# Nanobody variants against a Flavobacterium carboxypeptidase-like protein

The target was a carboxypeptidase-like protein from Flavobacterium.

Target sequence: MKYFLVFFFLILLTSCDGVQEASGMIVDLETKKPLDKVAIKIAEDDLIYSDKNGYFELFRVTGFAFSNNDLTVILSKDNYETDTITIKNGDDKLIKMSRVE

Starting nanobody (VHH), numbered sequentially along the chain: EVQLLESGGGEVQPGGSLRLSCAASGFTLSDYQMSWYRQAPGKQREWVSTINVRRLKLYAESVKGRFTISRDNAKNTLYLQMSSLRAEDTAVYYCARTEPDNPSLDPDDADVWGQGTLVTVKP

Here is the predicted structure of the unmutated complex.
Amino acid sequence: MKYFLVFFFLILLTSCDGVQEASGMIVDLETKKPLDKVAIKIAEDDLIYSDKNGYFELFRVTGFAFSNNDLTVILSKDNYETDTITIKNGDDKLIKMSRVE
Amino acid sequence: EVQLLESGGGEVQPGGSLRLSCAASGFTLSDYQMSWYRQAPGKQREWVSTINVRRLKLYAESVKGRFTISRDNAKNTLYLQMSSLRAEDTAVYYCARTEPDNPSLDPDDADVWGQGTLVTVKP
């Protein structure tokens, strides 16, 4: 009985692993059309690209389930202004990028 | 043959809720990007919310946290659940379809439109 309650409690604790996840769509601010091949850099070590429809998905496992796991990303694409944004963890975000003059 | 039919509009007090429906016929709704737009009197049509083929849900900043887009594939119907309604939400609401191969939020790139349903939030 005693060990069963402790074991059940430990199972609940292990389900608290932290994750960072976000998804979204990237469009041109003026035309509202999707932007493919936008480089999405997460911190210094992770890089992904938006797909042909402007979509991206981010998923990372972290060791800190109780801290703020918002994602700060750097977005870049030729002929567009580089932008740094914060995406709330678990959020789906519409990102609008401006062309360079 | 391809049609979108909105319903569920009406008058509501500030802070109230409404659910809009958009019944699709002639195509499978889940194969397309589906969006809600709205147009207040004297203003341009503005984008409200989109659900894409990957079930990504996007919202205009003015409605985020108050509106929820969803779809029921068995009923081939798109929904917009509106809560915490404000006077500035008064508009004709339209559902629209965009090709999945080149999705866009530009209303000029939508290829099928419904007729609209009026939402009035009383002052």
């Amino acid at each position: 009985m005693k060990y069963f309650l402790v074991f059940f409690f430990l199972i609940l604790l292990t389900s608290c692993d932290g994750v960072q996840e976000a998804s979204g769509m990237i469009v041109d601010l003026e035309t509202k059309k999707p932007l493919d091949k936008v480089a999405i850099k997460i911190a210094e070590d992770d890089l992904i690209y938006s797909d042909k429809n402007g979509y991206f998905e981010l998923f990372r496992v972290t060791g800190f389930a109780f801290s703020n796991n918002d994602l700060t990303v750097i977005l870049s694409k030729d002929n567009y202004e580089t932008d740094t944004i914060t995406i709330k963890n678990g959020d789906d975000k519409l990102i609008k990028m401006s062309r360079v003059e | 043959e391809v049609q979108l039919l909105e319903s569920g509009g009406g008058e509501v007090q500030p802070g109230g809720s409404l659910r809009l429906s958009c019944a699709a016929s002639g195509f499978t709704l889940s194969d397309y990007q589906m969006s809600w737009y709205r147009q207040a009197p004297g203003k341009q049509r503005e984008w409200v919310s989109t659900i894409n083929v990957r079930r990504l849900k996007l919202y205009a900043e003015s409605v985020k946290g108050r509106f929820t887009i969803s779809r029921d594939n068995a009923k081939n119907t798109l929904y917009l659940q509106m809560s915490s309604l404000r006077a500035e939400d008064t508009a004709v609401y339209y559902c629209a379809r965009t090709e999945p191969d080149n999705p866009s939020l530009d209303p000029d790139d939508a290829d099928v439109w419904g007729q609209g349903t009026l939402v009035t939030v009383k002052p």

Nothing was measured experimentally; all structures and effects on binding were computed predictions.

## 1. S104R

The CDR3 mutation S104R was predicted to diminish binding sharply relative to the starting nanobody, which remained the reference. Serine had formed a hydrogen bond to the backbone of target K32, whereas the arginine variant could not be placed reliably on the target. A long cationic side chain may have been a poor fit beside target K32 and K33.

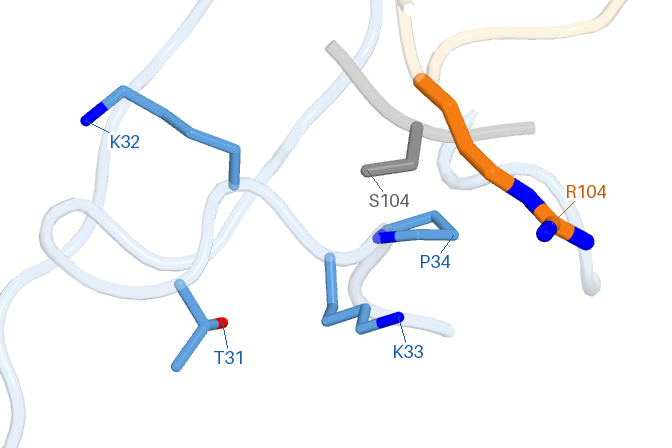
S104R near target T31, K32, K33 and P34, with the old side chain in gray, the new one in orange and target residues in blue. The close-ups each come from a single predicted structure, whose polar contacts are dashed; the discussion ignores those that don't recur across predictions.

## 2. D106N

D106N, also in CDR3, was predicted to boost binding and became the reference. Aspartate had only grazed target T31, K32 and K33, but asparagine formed a hydrogen bond to the T31 backbone. The two side chains are similar in size, so the gain probably came from the amide, which can donate a hydrogen bond where a carboxylate cannot.

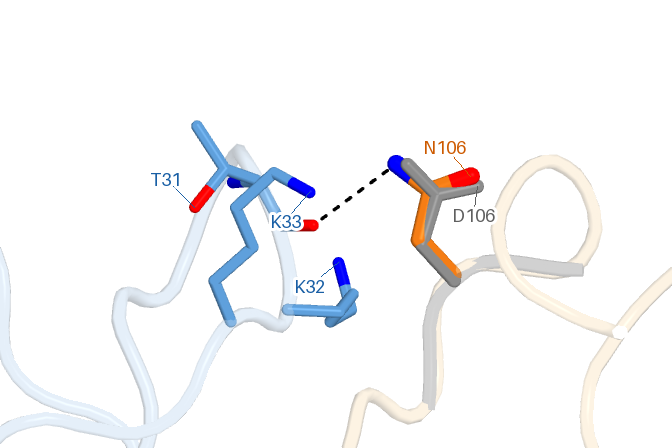
D106N beside target T31, K32 and K33.

## 3. S104Y

Predicted binding diminished with S104Y, and the mutation was not kept. In the reference, this serine lay lightly against the target loop from T31 to P34. Tyrosine packed against target K33 and P34, and new contacts appeared elsewhere, including a salt bridge from binder R55 to target E21. However, binder Q33, L105 and N106 lost their hydrogen bonds to target Y55, K32 and T31, respectively. The ring may have shifted the nanobody, costing more than the added contacts returned.

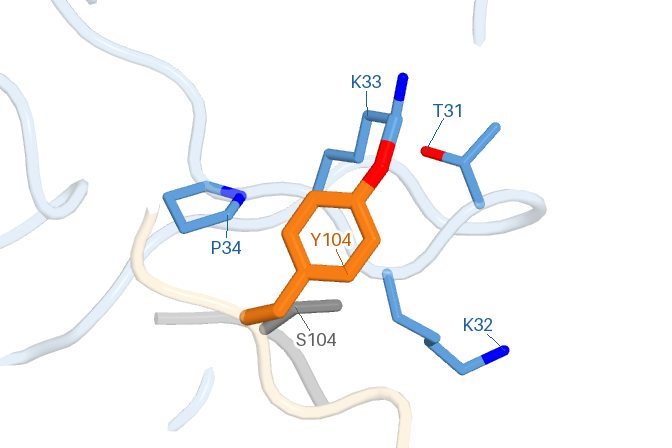
S104Y with target T31, K32, K33 and P34.

## 4. D101N

The CDR3 mutation D101N left predicted binding essentially unchanged and was not adopted. Aspartate had marginal contact with target K52 and N53, and asparagine with N53 alone. Despite the nearby lysine, the negative charge appeared to contribute little.

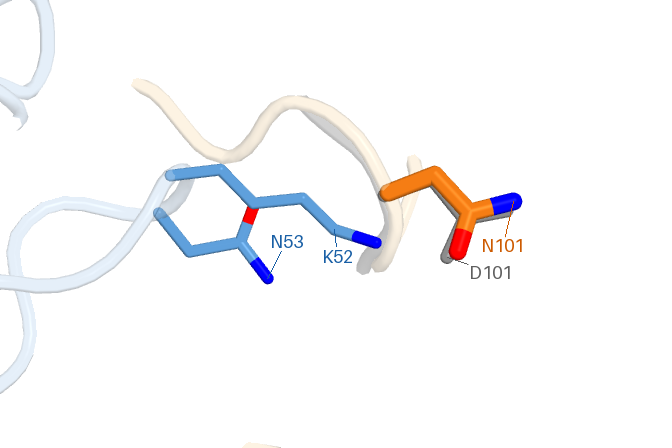
D101N beside target K52 and N53.

## 5. N52D/L56I/L58F

The CDR2 variant N52D/L56I/L58F was predicted to diminish binding greatly. In the reference, binder N52 packed against and hydrogen-bonded to target Y55, binder L56 rested on target S23, G24, Y55 and D92, and binder L58 met target M25 and K93. The variant yielded no dependable complex and was discarded. The effect of the added charge could not be separated from that of the two reshaped hydrophobic side chains.

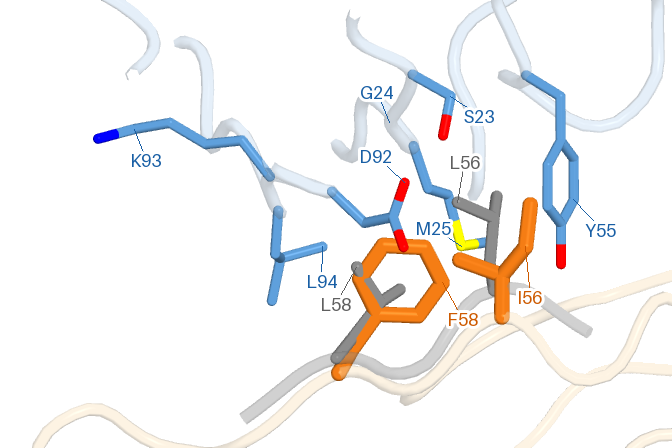
L56I and L58F among target S23, G24, M25, Y55 and D92 to L94.

## 6. L58F/P103L/N106S

A large loss of binding was predicted for L58F/P103L/N106S, so the reference stood. The mutations altered three contacting residues: binder L58 against target M25 and K93, binder P103 against target M25, P34 and N53, and binder N106 at the backbone of target T31. Replacing proline may have loosened CDR3, but the binding mode was uncertain and no single mutation could be blamed.

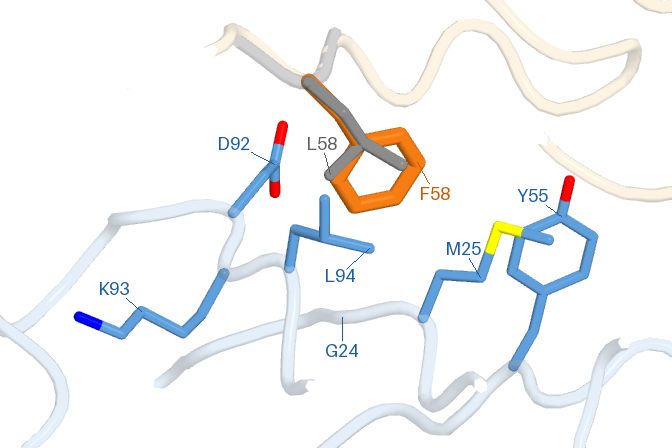
L58F with target G24, M25, Y55 and D92 to L94.

## 7. D109T

On its own, the CDR3 mutation D109T was predicted to diminish binding severely, and it was rejected. Aspartate had formed a salt bridge with target K33, which neutral threonine cannot reproduce. The variant had no well-defined position on the target, suggesting that this charge pair helped anchor the loop.

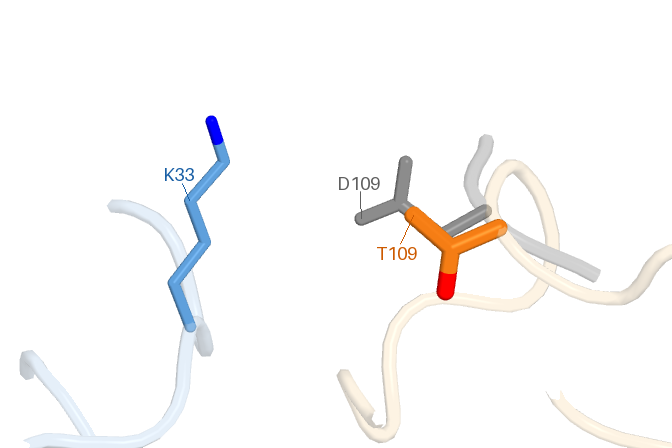
D109T beside target K33.

## 8. R54Y/P103L/S104D

R54Y/P103L/S104D greatly diminished predicted binding and was set aside. In the reference, binder R54 in CDR2 only brushed target D51, while binder P103 packed against target M25, P34 and N53, and binder S104 skimmed the loop around target K32. No trustworthy arrangement emerged for the variant. Losing the proline's compact, rigid ring was one plausible cause, although the other mutations could also have contributed.

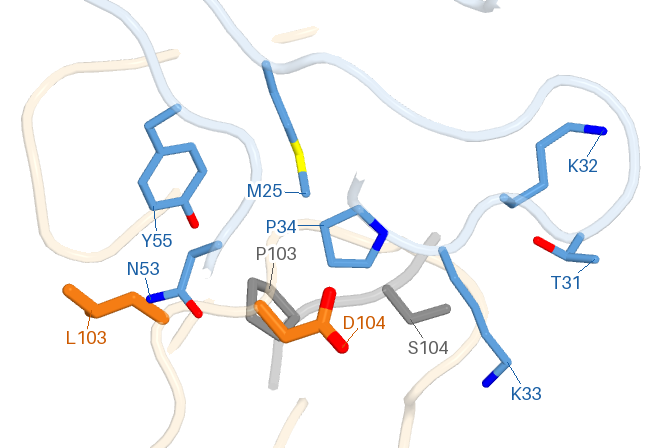
P103L and S104D, laid onto the reference pose, with target M25, T31 to P34, N53 and Y55.

## 9. L58Y

Binding was predicted to diminish steeply with L58Y, leaving the reference unchanged. Leucine had packed against target M25 and K93, and the tyrosine variant could not be positioned with confidence. A rigid ring ending in a polar hydroxyl may have suited this spot less well than a compact aliphatic group.

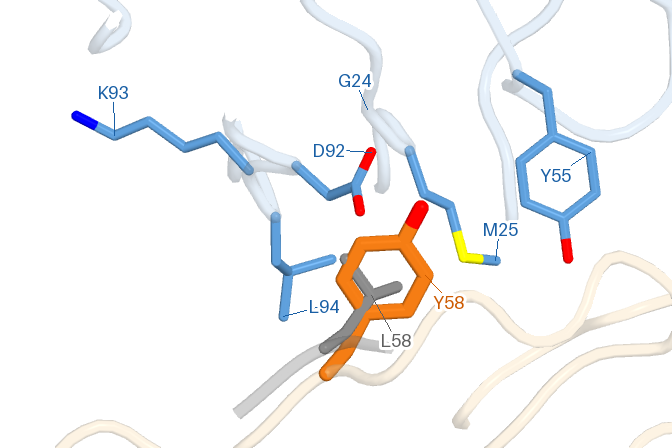
L58Y among target G24, M25, Y55 and D92 to L94.

## 10. L58F

L58F alone was predicted to diminish binding, though less than tyrosine had, and was not retained. Phenylalanine kept leucine's contacts with target M25 and K93 and added G24, D92 and L94. At the same time, binder L56 lost its packing against target G24 and Y55. The larger ring seemed to gain its contacts at its neighbor's expense.

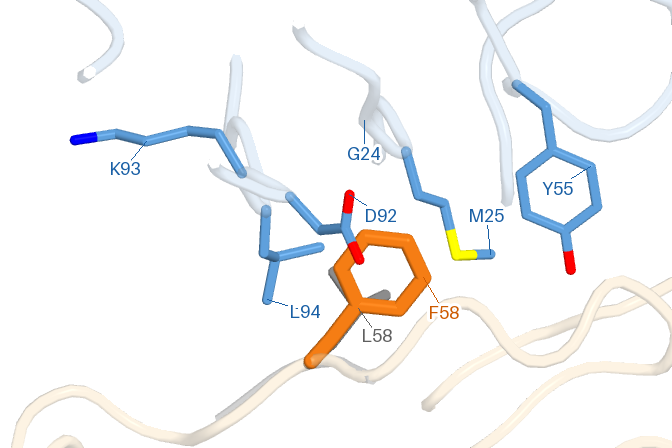
L58F among target G24, M25, Y55 and D92 to L94.

## 11. D109L

D109L was predicted to diminish binding drastically and was dropped. Leucine removed the carboxylate that had paired with target K33, and no reliable complex was obtained. With polar threonine and hydrophobic leucine faring similarly, the missing negative charge was the simplest explanation.

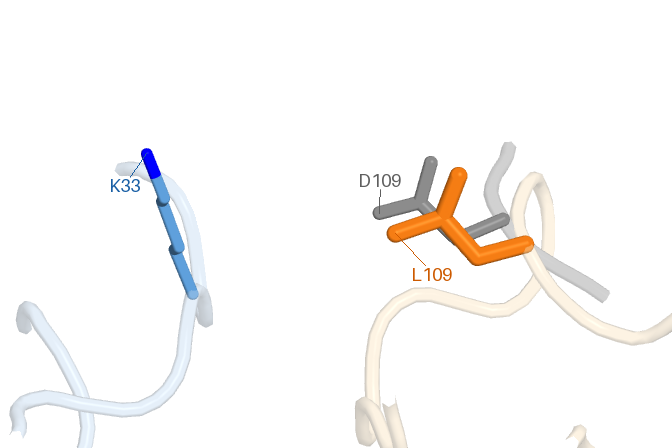
D109L beside target K33.

## 12. D101H

With D101H, predicted binding stayed about level, and the reference was kept. Histidine, like aspartate, made only glancing contact with target K52 and N53. Together with D101N, this suggested a peripheral position tolerant of changes in charge and shape.

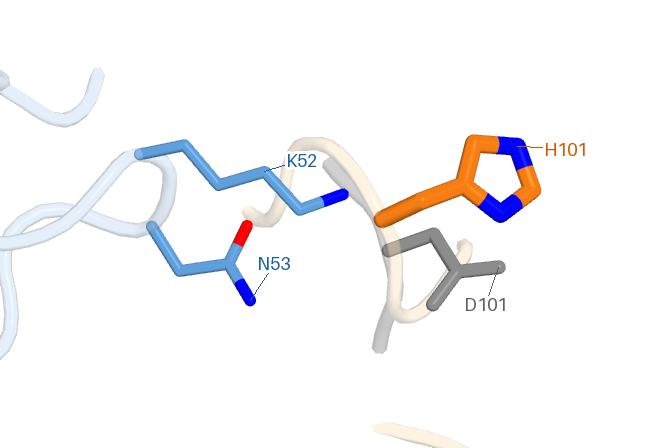
D101H beside target K52 and N53.

## 13. E99D

The CDR3 mutation E99D was predicted to boost binding, making E99D/D106N the reference. Neither glutamate nor aspartate held a persistent contact with the target, so the contacts did not explain the gain. Shortening the side chain while keeping its charge may have influenced the loop's own conformation.

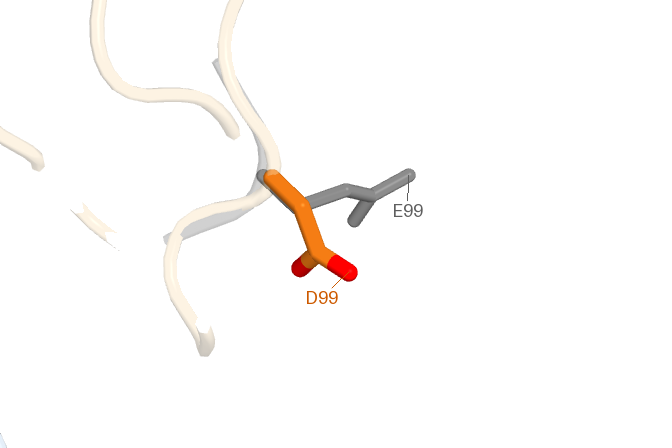
E99D, with no target residue close enough to be drawn.

## 14. L58M

For L58M, the prediction was strongly diminished binding, and leucine stayed. In this reference, leucine packed against target M25, K93 and L94, whereas methionine kept only M25 and L94. That modest difference did not readily account for so large a loss. A flexible, unbranched chain may have filled the site less snugly.

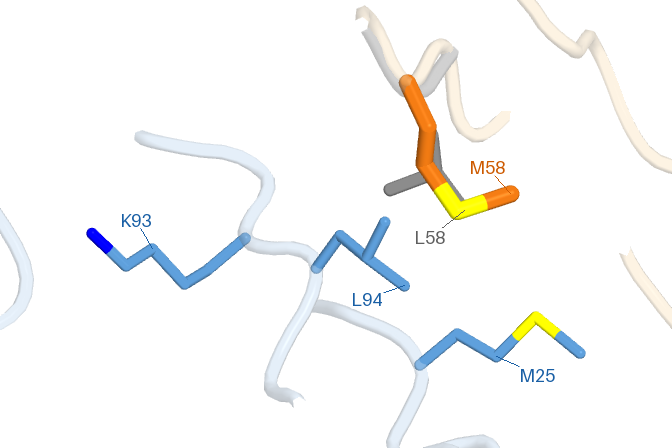
L58M with target M25, K93 and L94.

## 15. K57Y/P103Y/D109W

The aromatic substitutions K57Y/P103Y/D109W were predicted to diminish binding greatly and were not carried forward. Binder K57 in CDR2 had scarcely reached target D92, but binder P103 had packed against target M25, P34 and N53, and binder D109 had paired with target K33. The variant's placement was unresolved. Its outcome agreed with the earlier replacements of D109, although the two tyrosines may have added to the loss.

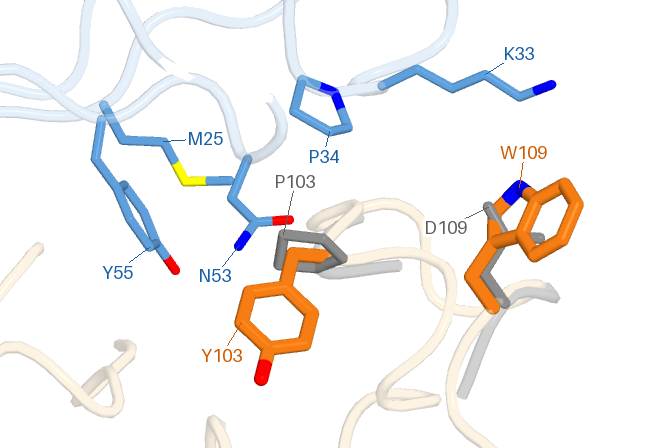
P103Y and D109W with target M25, K33, P34, N53 and Y55.

## 16. L56V/S104D/L105N

Predicted binding fell far below the reference with L56V/S104D/L105N, which was rejected. Binder L56 had covered target S23, G24, Y55 and D92, and binder S104 had lightly touched target K32 to P34. Binder L105 had packed against target L94 and shared a main-chain hydrogen bond with target K32. Shortening one leucine and making the other polar plausibly eroded the hydrophobic contact, but no credible complex was available to show this.

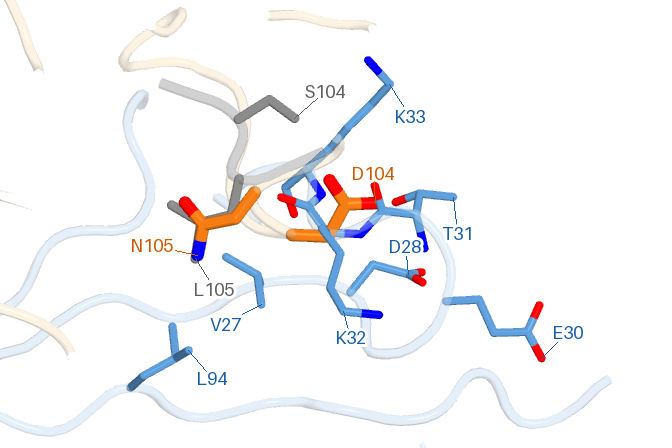
L105N and S104D, laid onto the reference pose, with target V27, D28, E30 to K33 and L94.

## 17. Q33V/R54K/L58I

Q33V/R54K/L58I was predicted to boost binding, and all three mutations joined the reference. At binder position 33 in CDR1, valine only grazed target Y55, as glutamine had. Binder R54 had formed a salt bridge with target D51 and packed against Y55, whereas lysine made no lasting contact. Isoleucine at binder position 58 kept target M25 and L94 but not K93, and binder N52 lost its hydrogen bond to target Y55.

These losses did not explain the improvement, and no mutation could be credited individually. They did suggest that the polar contacts to target D51 and Y55 were dispensable in this background.

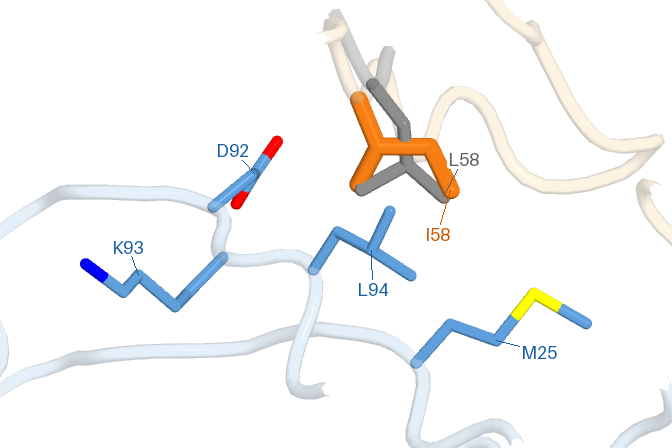
L58I with target M25, D92, K93 and L94.

## 18. N52V/I58L/N106D

N52V/I58L/N106D was predicted to diminish binding and did not replace the reference. Valine at binder position 52 packed against target Y55, as asparagine had, and leucine at 58 regained target K93 alongside M25 and L94. Aspartate at binder position 106 lost the hydrogen bond to the backbone of target T31 and merely brushed T31 and K32. That loss mirrored the gain from D106N and was a likely contributor, although this variant did not isolate it.

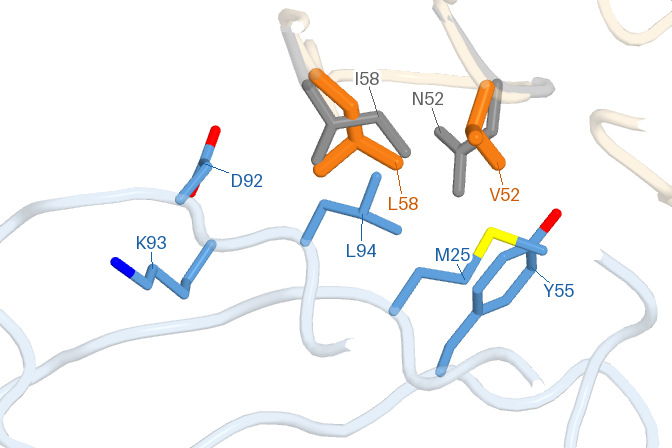
I58L and N52V with target M25, Y55 and D92 to L94.

## The best design and the target's preferences

The best design was variant 17, which carried Q33V/R54K/L58I/E99D/D106N. Together these mutations were predicted to boost binding greatly over the starting nanobody, and the interface was modelled with confidence.

Final sequence: EVQLLESGGGEVQPGGSLRLSCAASGFTLSDYVMSWYRQAPGKQREWVSTINVKRLKIYAESVKGRFTISRDNAKNTLYLQMSSLRAEDTAVYYCARTDPDNPSLNPDDADVWGQGTLVTVKP

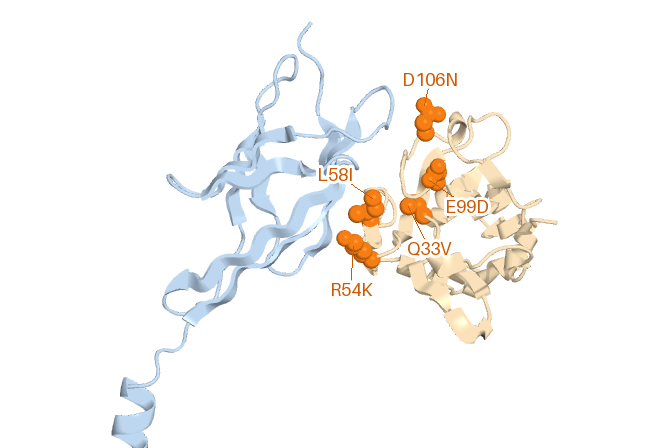
The whole final complex, with the target in pale blue, the binder in pale orange and side chains that differ from the start as orange spheres.

The predictions favored compact hydrophobic side chains over the target's strands. In CDR2, L56 covered target S23, G24, Y55 and D92, I58 met target M25 and L94, and N52 rested against target Y55. From CDR3, P103 packed against target M25, P34, N53 and Y55, and L105 against target M25, V27 and L94. Replacements of binder L56, P103 and L105 fared poorly, but only combinations were tested. The framework, which was not varied, placed W47 against target L94 and K64 against target D91 and the D92 backbone.

Along the target's loops, the predictions favored hydrogen bonds to the backbone and a charge partner for K33. This meant a small serine at binder position 104 and the L105 main chain facing target K32, an asparagine at 106 facing target T31, and an aspartate at 109 paired with target K33. The main chain of binder P100 also bonded to target N53. Binder position 101 tolerated both substitutions tried, while position 99 favored aspartate over glutamate without a steady contact.

The changes to avoid, according to the predictions, were aromatic residues or methionine at binder position 58, bulky residues at 104 and loss of the negative charge at 109. Larger side chains that reached more of the target did not improve predicted binding when neighboring contacts were lost.